Antibody substitutions against an ArsR family regulator

The target is an ArsR family transcriptional regulator from Hyphomonadaceae. Its site combines a helical face (V35, T36, R39, E40, A46, F49, A50, L53, K54) with strand residues K66, R67, E70 and L71 and the loop between them, G68 and R69.

Target sequence: MNDEIASSAFAALGHPNRIRVLRMLVRAGPDGLTVTSLRERLGVPATTFAHHLKALAEAKLVIQDKRGRELYSTANYPLIRDLASFLMVECCVDSACPPQIMETEKNLS

Starting antibody Fv: VH: EVKLEESGGGLVQPGGSMKLSCAASGFTFSDYFMNWVRQSPEKGLEWVAEIDPGGRPDAIYYAESVKERFTILRDDSKSSVYLQMNSLRAEDTGIYYCSRMKVTDPILYQFIMDVWGAGTTVTVSS VL: DIQMTQSPTSLSASVGETVTITCRTSENVYDYLTWYQQKQGKSPQVLVYNADNLEDGVPSRFSGSGSGTQYSLKINSLQPEDFGTYYCQHTLGKTITFGGGTKLEIK

Computed backbone of the complex, before any changes:
């Protein structure tokens, strides 16, 4: 993961509704949720929802699967884990790193 | 020019069988959902069956009124969709349209029936 | 299946009048609702899609509105070519349902 990929993904999460959508999908698991299920739970106008879903999908935080006339969205669990680890990689390498901080980095990788 | 042309309608007795055909031209047929819709004076427009684009052979849907009697089929090499109708009843009488579905919003994943044929008439009568 | 109740079943109006046709659904269809016009002896044609979007080439005197379980088609300043039958349709989920139709006749 490089800085440009990580920056694009974090920018897509720079809105409360996009965080809410991603968290709904993380909680839903690998089966995902339909567009109308997400719209119902988020409760915003359709055009606003479409903007948020598009931003998450373009950043690859959400993966979409077409099942007939339904569109299922799932969280990109590998990317989400890589983003968390990216923030903590090389923790304290320019100084002495306390054991507690090193423990946090290991848990995210 | 995008076109759909239905054929195969006619008179058939109750309990009989009939196969409708719809020939498509002017578009990449294998990319589109295809539908049969029928029309009668009593019920107006009534959706009958849908078959999804190639590469998803198990995504076929039927109206409850025709389930297990009708079979929708497609042949992408001939740009054609078919409706095999068995155990026909008087209430199956009507004009049968073939229609193509178009995505109107790829994010919200919404569809319309944007192209229709002229229809073929099926009459189930003794 | 989602039930579609369209009203009125028939409507008589004069050229220049404004009419409204309604479509009620048994459950929320999330604007997955389309209005079709069918002139006598012809196949249906799209007027309004996604509840309130005009199809290309449709005159601006047509408009769609509504959300949830209640949708409307409004025709301002009726023209002679507007007489015919109008259908609402949902495409939500695995089934497709049309309303019963509204026949719009000249008075």
């Amino acid at each position: 993961m490089n800085d440009e990929i990580a920056s694009s993904a974090f920018a897509a999460l720079g809105h409360p509704n996009r965080i809410r959508v991603l968290r709904m999908l993380v909680r839903a698991g690998p089966d995902g949720l339909t567009v109308t299920s997400l719209r119902e739970r988020l409760g915003v106008p359709a055009t606003t929802f479409a903007h948020h879903l598009k931003a998450l999908a373009e950043a690859k935080l959400v993966i979409q699967d077409k099942r007939g006339r339904e569109l299922y969205s799932t969280a990109n669990y590998p990317l989400i884990r890589d983003l968390a680890s990216f923030l903590m990689v090389e923790c304290c390498v320019d100084s002495a790193c306390p054991p507690q901080i090193m423990e946090t980095e290991k848990n995210l990788s | 020019e995008v076109k759909l042309e239905e054929s195969g309608g006619g008179l058939v007795q109750p309990g009989g069988s009939m196969k409708l055909s719809c020939a498509a031209s002017g578009f990449t047929f294998s990319d589109y959902f295809m539908n049969w819709v029928r029309q009668s004076p009593e019920k107006g427009l009534e959706w009958v069956a849908e078959i999804d684009p190639g590469g998803r052979p198990d995504a076929i849907y039927y109206a409850e009124s025709v389930k297990e009697r009708f079979t929708i089929l497609r042949d992408d090499s001939k740009s054609s969709v078919y409706l095999q109708m068995n155990s026909l009843r008087a209430e199956d009488t009507g004009i049968y349209y073939c229609s193509r579905m178009k995505v109107t919003d790829p994010i919200l994943y919404q569809f319309i029936m944007d192209v229709w044929g002229a229809g073929t008439t099926v009459t189930v009568s003794s | 299946d989602i039930q579609m109740t369209q009203s009125p079943t028939s409507l008589s109006a004069s050229v220049g009048e404004t009419v409204t046709i309604t479509c009620r659904t048994s459950e929320n269809v999330y604007d997955y609702l389309t209005w079709y016009q069918q002139k006598q002896g012809k196949s249906p044609q799209v007027l309004v899609y996604n509840a309130d979007n005009l199809e290309d080439g449709v005159p601006s005197r047509f408009s769609g509105s509504g959300s949830g379980t209640q949708y409307s088609l409004k025709i301002n300043s009726l023209q002679p070519e507007d007489f015919g039958t109008y259908y609402c349709q949902h495409t939500l989920g695995k089934t497709i349902t049309f309303g019963g139709g509204t026949k719009l006749e000249i008075k």

All structures and changes in binding described here come from computation, not experiment. H: and L: mark the antibody's heavy and light chains, and unprefixed residues belong to the target. Numbering is sequential along each chain. Each candidate is compared with the parent, the best design up to that point.

H:Q110Y changes a CDR-H3 glutamine that only grazes R39. Predicted affinity rises, and the candidate becomes the parent. The tyrosine hydrogen-bonds to R39, probably because its longer, stiffer side chain holds a polar group within reach of the arginine.

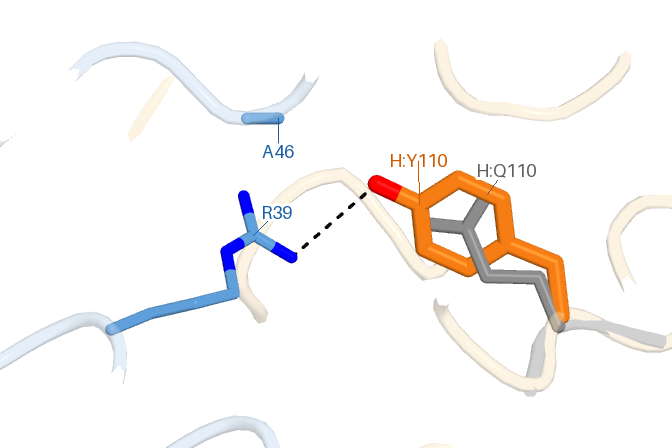
H:Q110Y beside target R39 and A46, with the old side chain in gray, the new one in orange and target residues in blue. Each close-up shows one of several predicted models, with close polar atoms joined by dashes; the discussion ignores those that don't recur across predictions.

H:V103E+L:Y30W replaces a CDR-H3 valine with no stable target contact and a CDR-L1 tyrosine that lies against T36, R39 and E40, hydrogen-bonding to E40 and through a backbone bond to R39. The pair comes out ahead in the prediction and is carried forward. H:E103 forms a salt bridge with K66. L:W30 keeps the packing and backbone bond but loses the E40 hydrogen bond, and a backbone bond between L:K94 and R69 also disappears. The new charge pair, the broader ring or both could account for the gain.

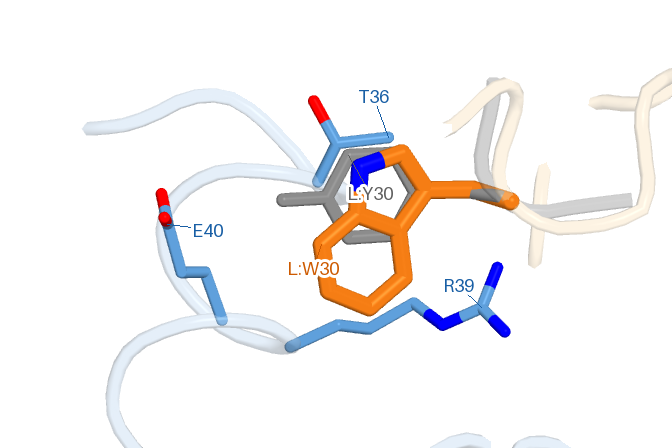
L:Y30W with target T36, R39 and E40.

L:L92F+L:G93M alters CDR-L3, where the leucine brushes T36 and R69 and the glycine makes a backbone hydrogen bond with R69. Predicted binding is reduced, so the parent stays. L:F92 packs against T36, L:M93 keeps the backbone bond, and the L:K94 bond returns. These contacts do not explain the loss, though the added bulk may strain the loop.

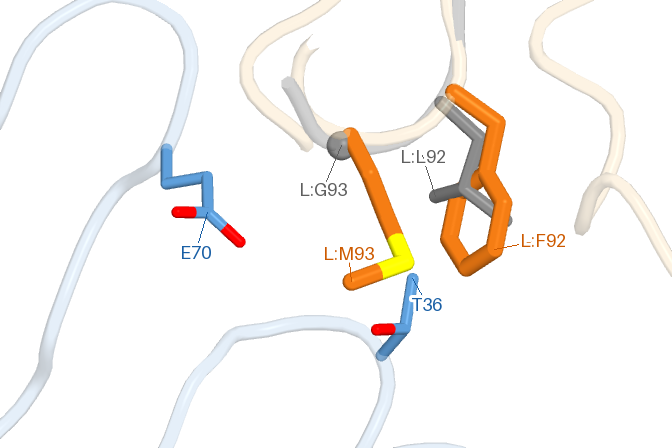
L:L92F+L:G93M near target T36 and E70.

L:T95I replaces a CDR-L3 threonine at the fringe of R69. It is predicted to be neutral and is not kept. Isoleucine stays just as marginal, which suggests that its extra hydrophobic surface has little to cover. The L:K94 bond reappears without evident benefit.

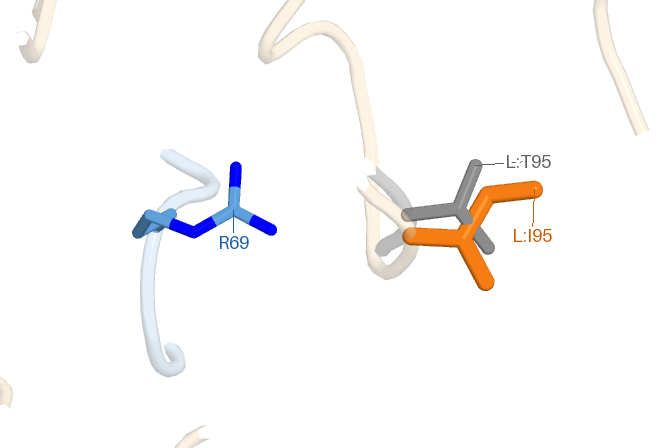
L:T95I beside target R69.

H:K102E reverses the charge of a CDR-H3 residue that has no lasting contact with the target. Predicted binding is essentially unchanged, and the lysine stays. The glutamate finds no partner either, so an acid near this basic site seems to help little unless it reaches a specific residue.

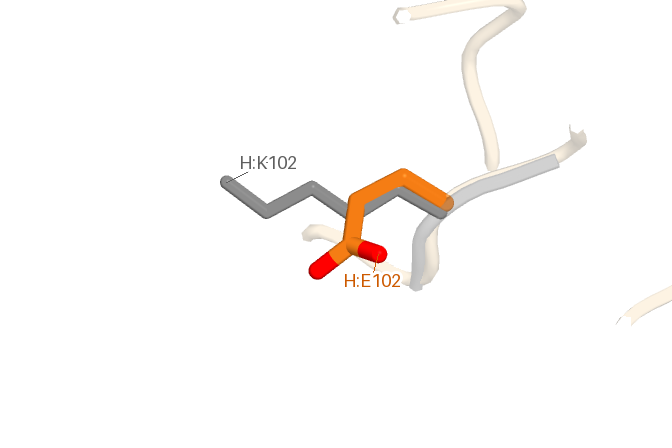
H:K102E, with no target residue close enough to draw.

L:W30E replaces the ring that covers T36, R39 and E40. Predicted affinity falls sharply, and the tryptophan is retained. Glutamate keeps the backbone bond to R39 and still touches T36 and E40, but it no longer packs against R39 and brings a negative charge close to E40. The H:E103 salt bridge is lost as well. Charge repulsion and the missing aromatic surface probably both contribute.

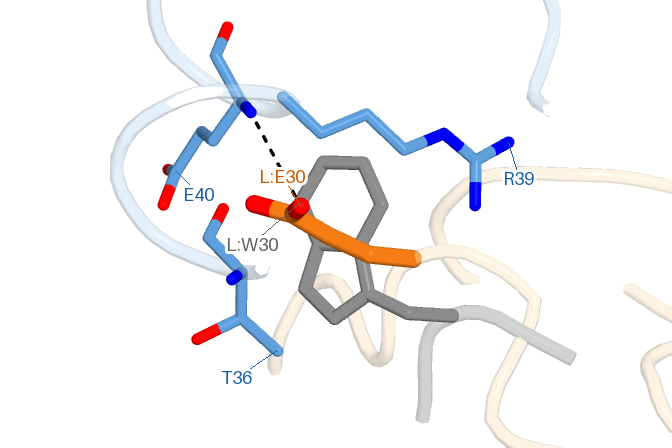
L:W30E with target T36, R39 and E40.

L:G93A adds a methyl group to the glycine involved in a backbone bond with R69. The candidate underperforms in silico and is set aside. That bond survives and the L:K94 bond returns, so the contacts again offer no explanation. Together with the methionine candidate, this suggests that the loop needs glycine's small size or backbone freedom.

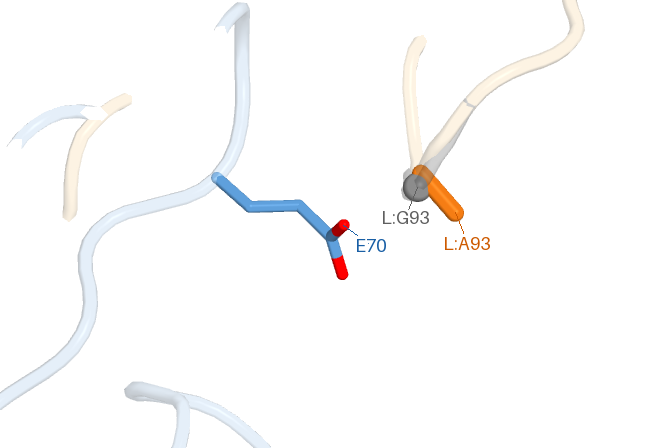
L:G93A near target E70.

L:D31A removes a CDR-L1 aspartate that forms a salt bridge with R39 in the starting design but only skims it in the parent. The substitution is predicted to be strongly deleterious and is dropped. Alanine makes no stable contact, H:Y110 loses its bond to R39, and H:I107 leaves L53. The aspartate may offset the charge of R39 and help position it even without close contact.

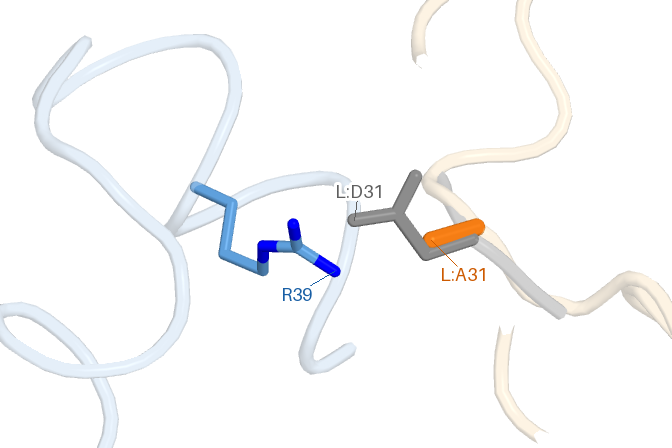
L:D31A beside target R39.

H:I112A shortens a CDR-H3 residue with no consistent target contact. It outperforms the parent in silico and replaces it. Alanine does not engage the target either, but H:M101 regains the packing against R69 that it has in the starting design. The effect is probably indirect, with the smaller side chain letting the loop settle differently.

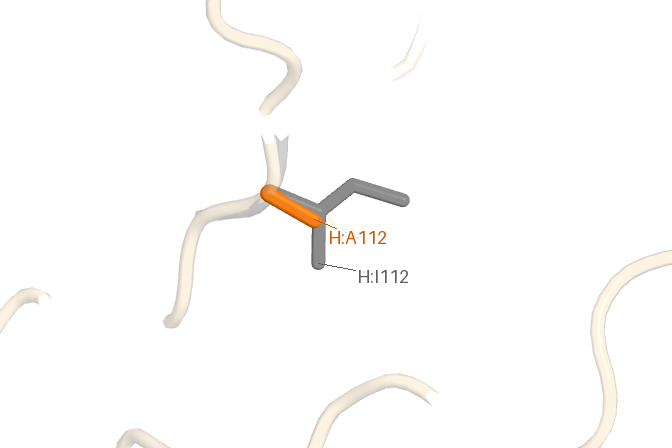
H:I112A, with no target residue near enough to show.

H:F33L+H:L108S changes a CDR-H1 ring resting on G68 and R69 and a CDR-H3 leucine resting on A46, F49 and A50. The pair comes out far behind in the prediction and is discarded. H:L33 touches only G68, and H:S108 hardly reaches A46 and A50. H:I107 loses L53, and H:Y110 loses R39. New contacts from H:D52 to G68 and a salt bridge from H:R56 to D65 do not compensate. Lost nonpolar packing is the likely cause, though the blame cannot be divided between the substitutions.

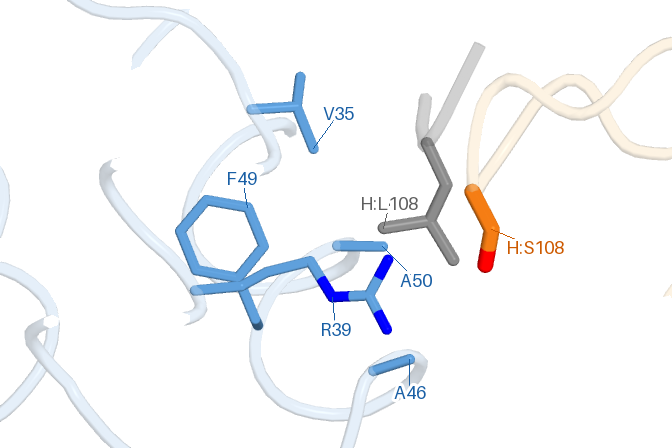
H:L108S with target V35, R39, A46, F49 and A50.

H:F33Y+H:Y110R adds a hydroxyl to the ring on G68 and R69 and replaces the tyrosine bonded to R39. Predicted affinity falls, leaving the parent in place. H:Y33 keeps its packing and hydrogen-bonds to the G68 backbone, and L:D31 regains its salt bridge with R39. However, H:R110 finds no stable partner and H:I107 loses L53. An arginine near R39 is a plausible liability, but neither substitution is tested alone.

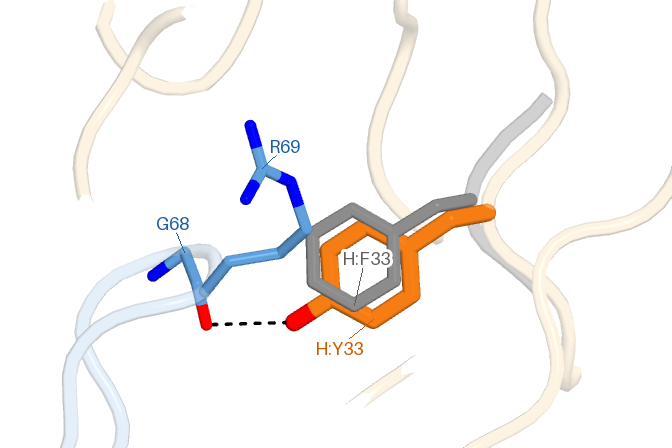
H:F33Y with target G68 and R69.

H:E50S+H:E103Y removes two acids, the CDR-H2 glutamate that packs and pairs with R69 and the CDR-H3 glutamate paired with K66. Predicted binding is greatly reduced, and both acids stay. The complex cannot be modelled reliably, so the new contacts are unknown. Since designs with an uncharged valine at H:103 do form a modelled interface, H:E50 is the likelier anchor, although a clash from the tyrosine remains possible.

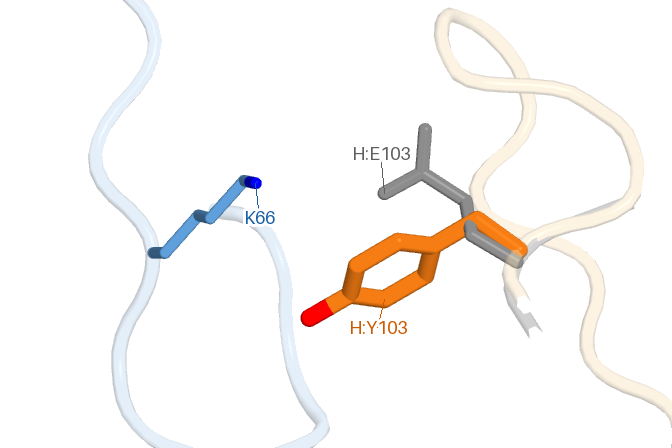
H:E103Y near target K66.

H:F33L+H:L108T again replaces the ring on G68 and R69, this time with threonine for the leucine on A46, F49 and A50. The candidate underperforms badly in silico and is not adopted. H:L33 loses R69, H:T108 holds no steady contact, H:I107 leaves L53 and K54, and the H:Y110 bond breaks. H:D52 bonds to the G68 backbone, while H:R56 engages D65 and the K66 backbone. The antibody appears to shift away from the helical face. Short polar residues probably suit that patch poorly, but the shared H:F33L could contribute to both losses.

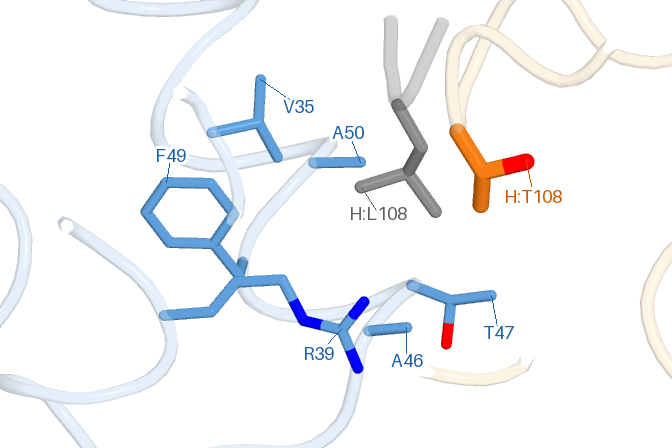
H:L108T with target V35, R39, A46, T47, F49 and A50.

H:F111I replaces a CDR-H3 ring that lies against R69. Predicted affinity drops steeply, so the phenylalanine remains. No dependable binding pose emerges. A flat aromatic face can stack with arginine and support the surrounding loop, and branched isoleucine presumably cannot do the same.

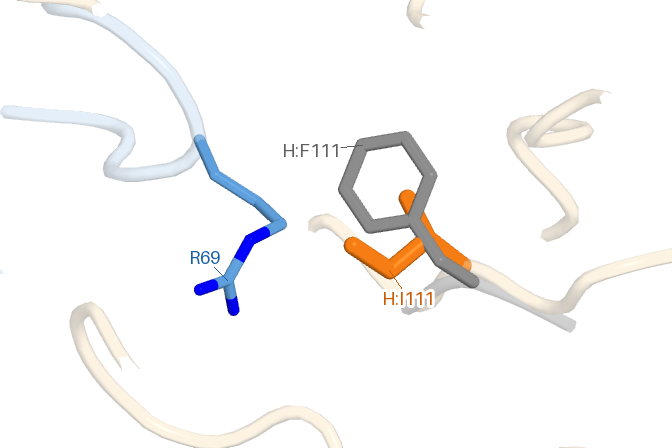
H:F111I beside target R69.

H:Y110Q restores the original glutamine in place of the tyrosine bonded to R39. The reversion is predicted to be roughly neutral, and the parent is kept. Glutamine has no stable contact, H:I107 loses L53, and H:L108 loses A46. The tyrosine's earlier advantage may therefore depend on the surrounding sequence.

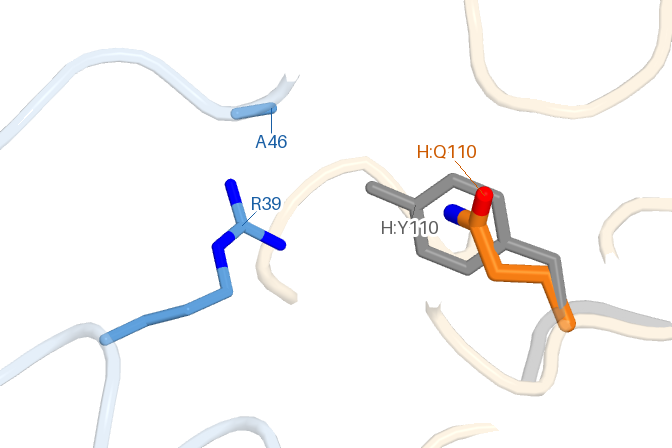
H:Y110Q beside target R39 and A46.

The best design overall is H:V103E+H:Q110Y+H:I112A+L:Y30W. Its predicted binding is greatly improved over the start, and its interface is modelled with confidence.

Final antibody Fv: VH: EVKLEESGGGLVQPGGSMKLSCAASGFTFSDYFMNWVRQSPEKGLEWVAEIDPGGRPDAIYYAESVKERFTILRDDSKSSVYLQMNSLRAEDTGIYYCSRMKETDPILYYFAMDVWGAGTTVTVSS VL: DIQMTQSPTSLSASVGETVTITCRTSENVWDYLTWYQQKQGKSPQVLVYNADNLEDGVPSRFSGSGSGTQYSLKINSLQPEDFGTYYCQHTLGKTITFGGGTKLEIK

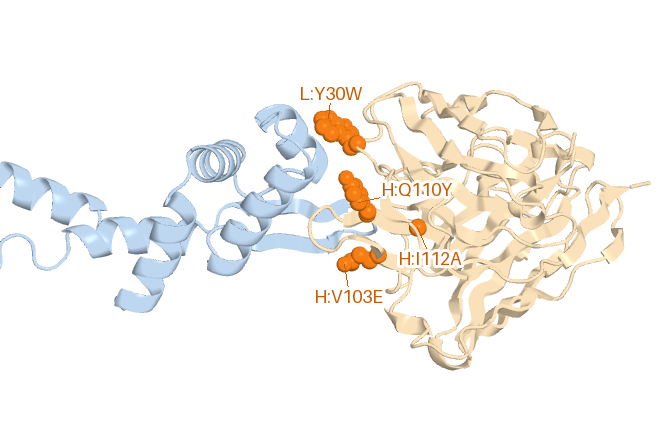
The whole final complex, with the target in pale blue, the antibody in pale orange and side chains that differ from the start as orange spheres.

The predictions favor a binder that encloses R69, with an acid at H:50, aromatic rings at H:33, H:109 and H:111, packing from H:M101 and L:I96, and backbone bonds from L:T91 and L:G93. The clearest single-substitution evidence here supports the ring at H:111 and glycine at L:93. On the helical face, they favor hydrophobic side chains at H:107 and H:108 over A46, F49, A50, L53 and K54, an aromatic at L:30 across T36, R39 and E40, and an aspartate at L:31 near R39. An acid at H:103 suits K66, and a small residue at H:112 appears to help indirectly. Tyrosine at H:110 seems useful but dispensable, while L:95 and H:102 tolerate the changes tried.

The predictions disfavor an acid beside E40, added bulk at L:93, and loss of the H:111 ring or the L:31 acid. More tentatively, since the evidence comes from paired substitutions, they argue against removing the H:50 acid, putting leucine at H:33, placing short polar residues at H:108 and adding a positive charge at H:110.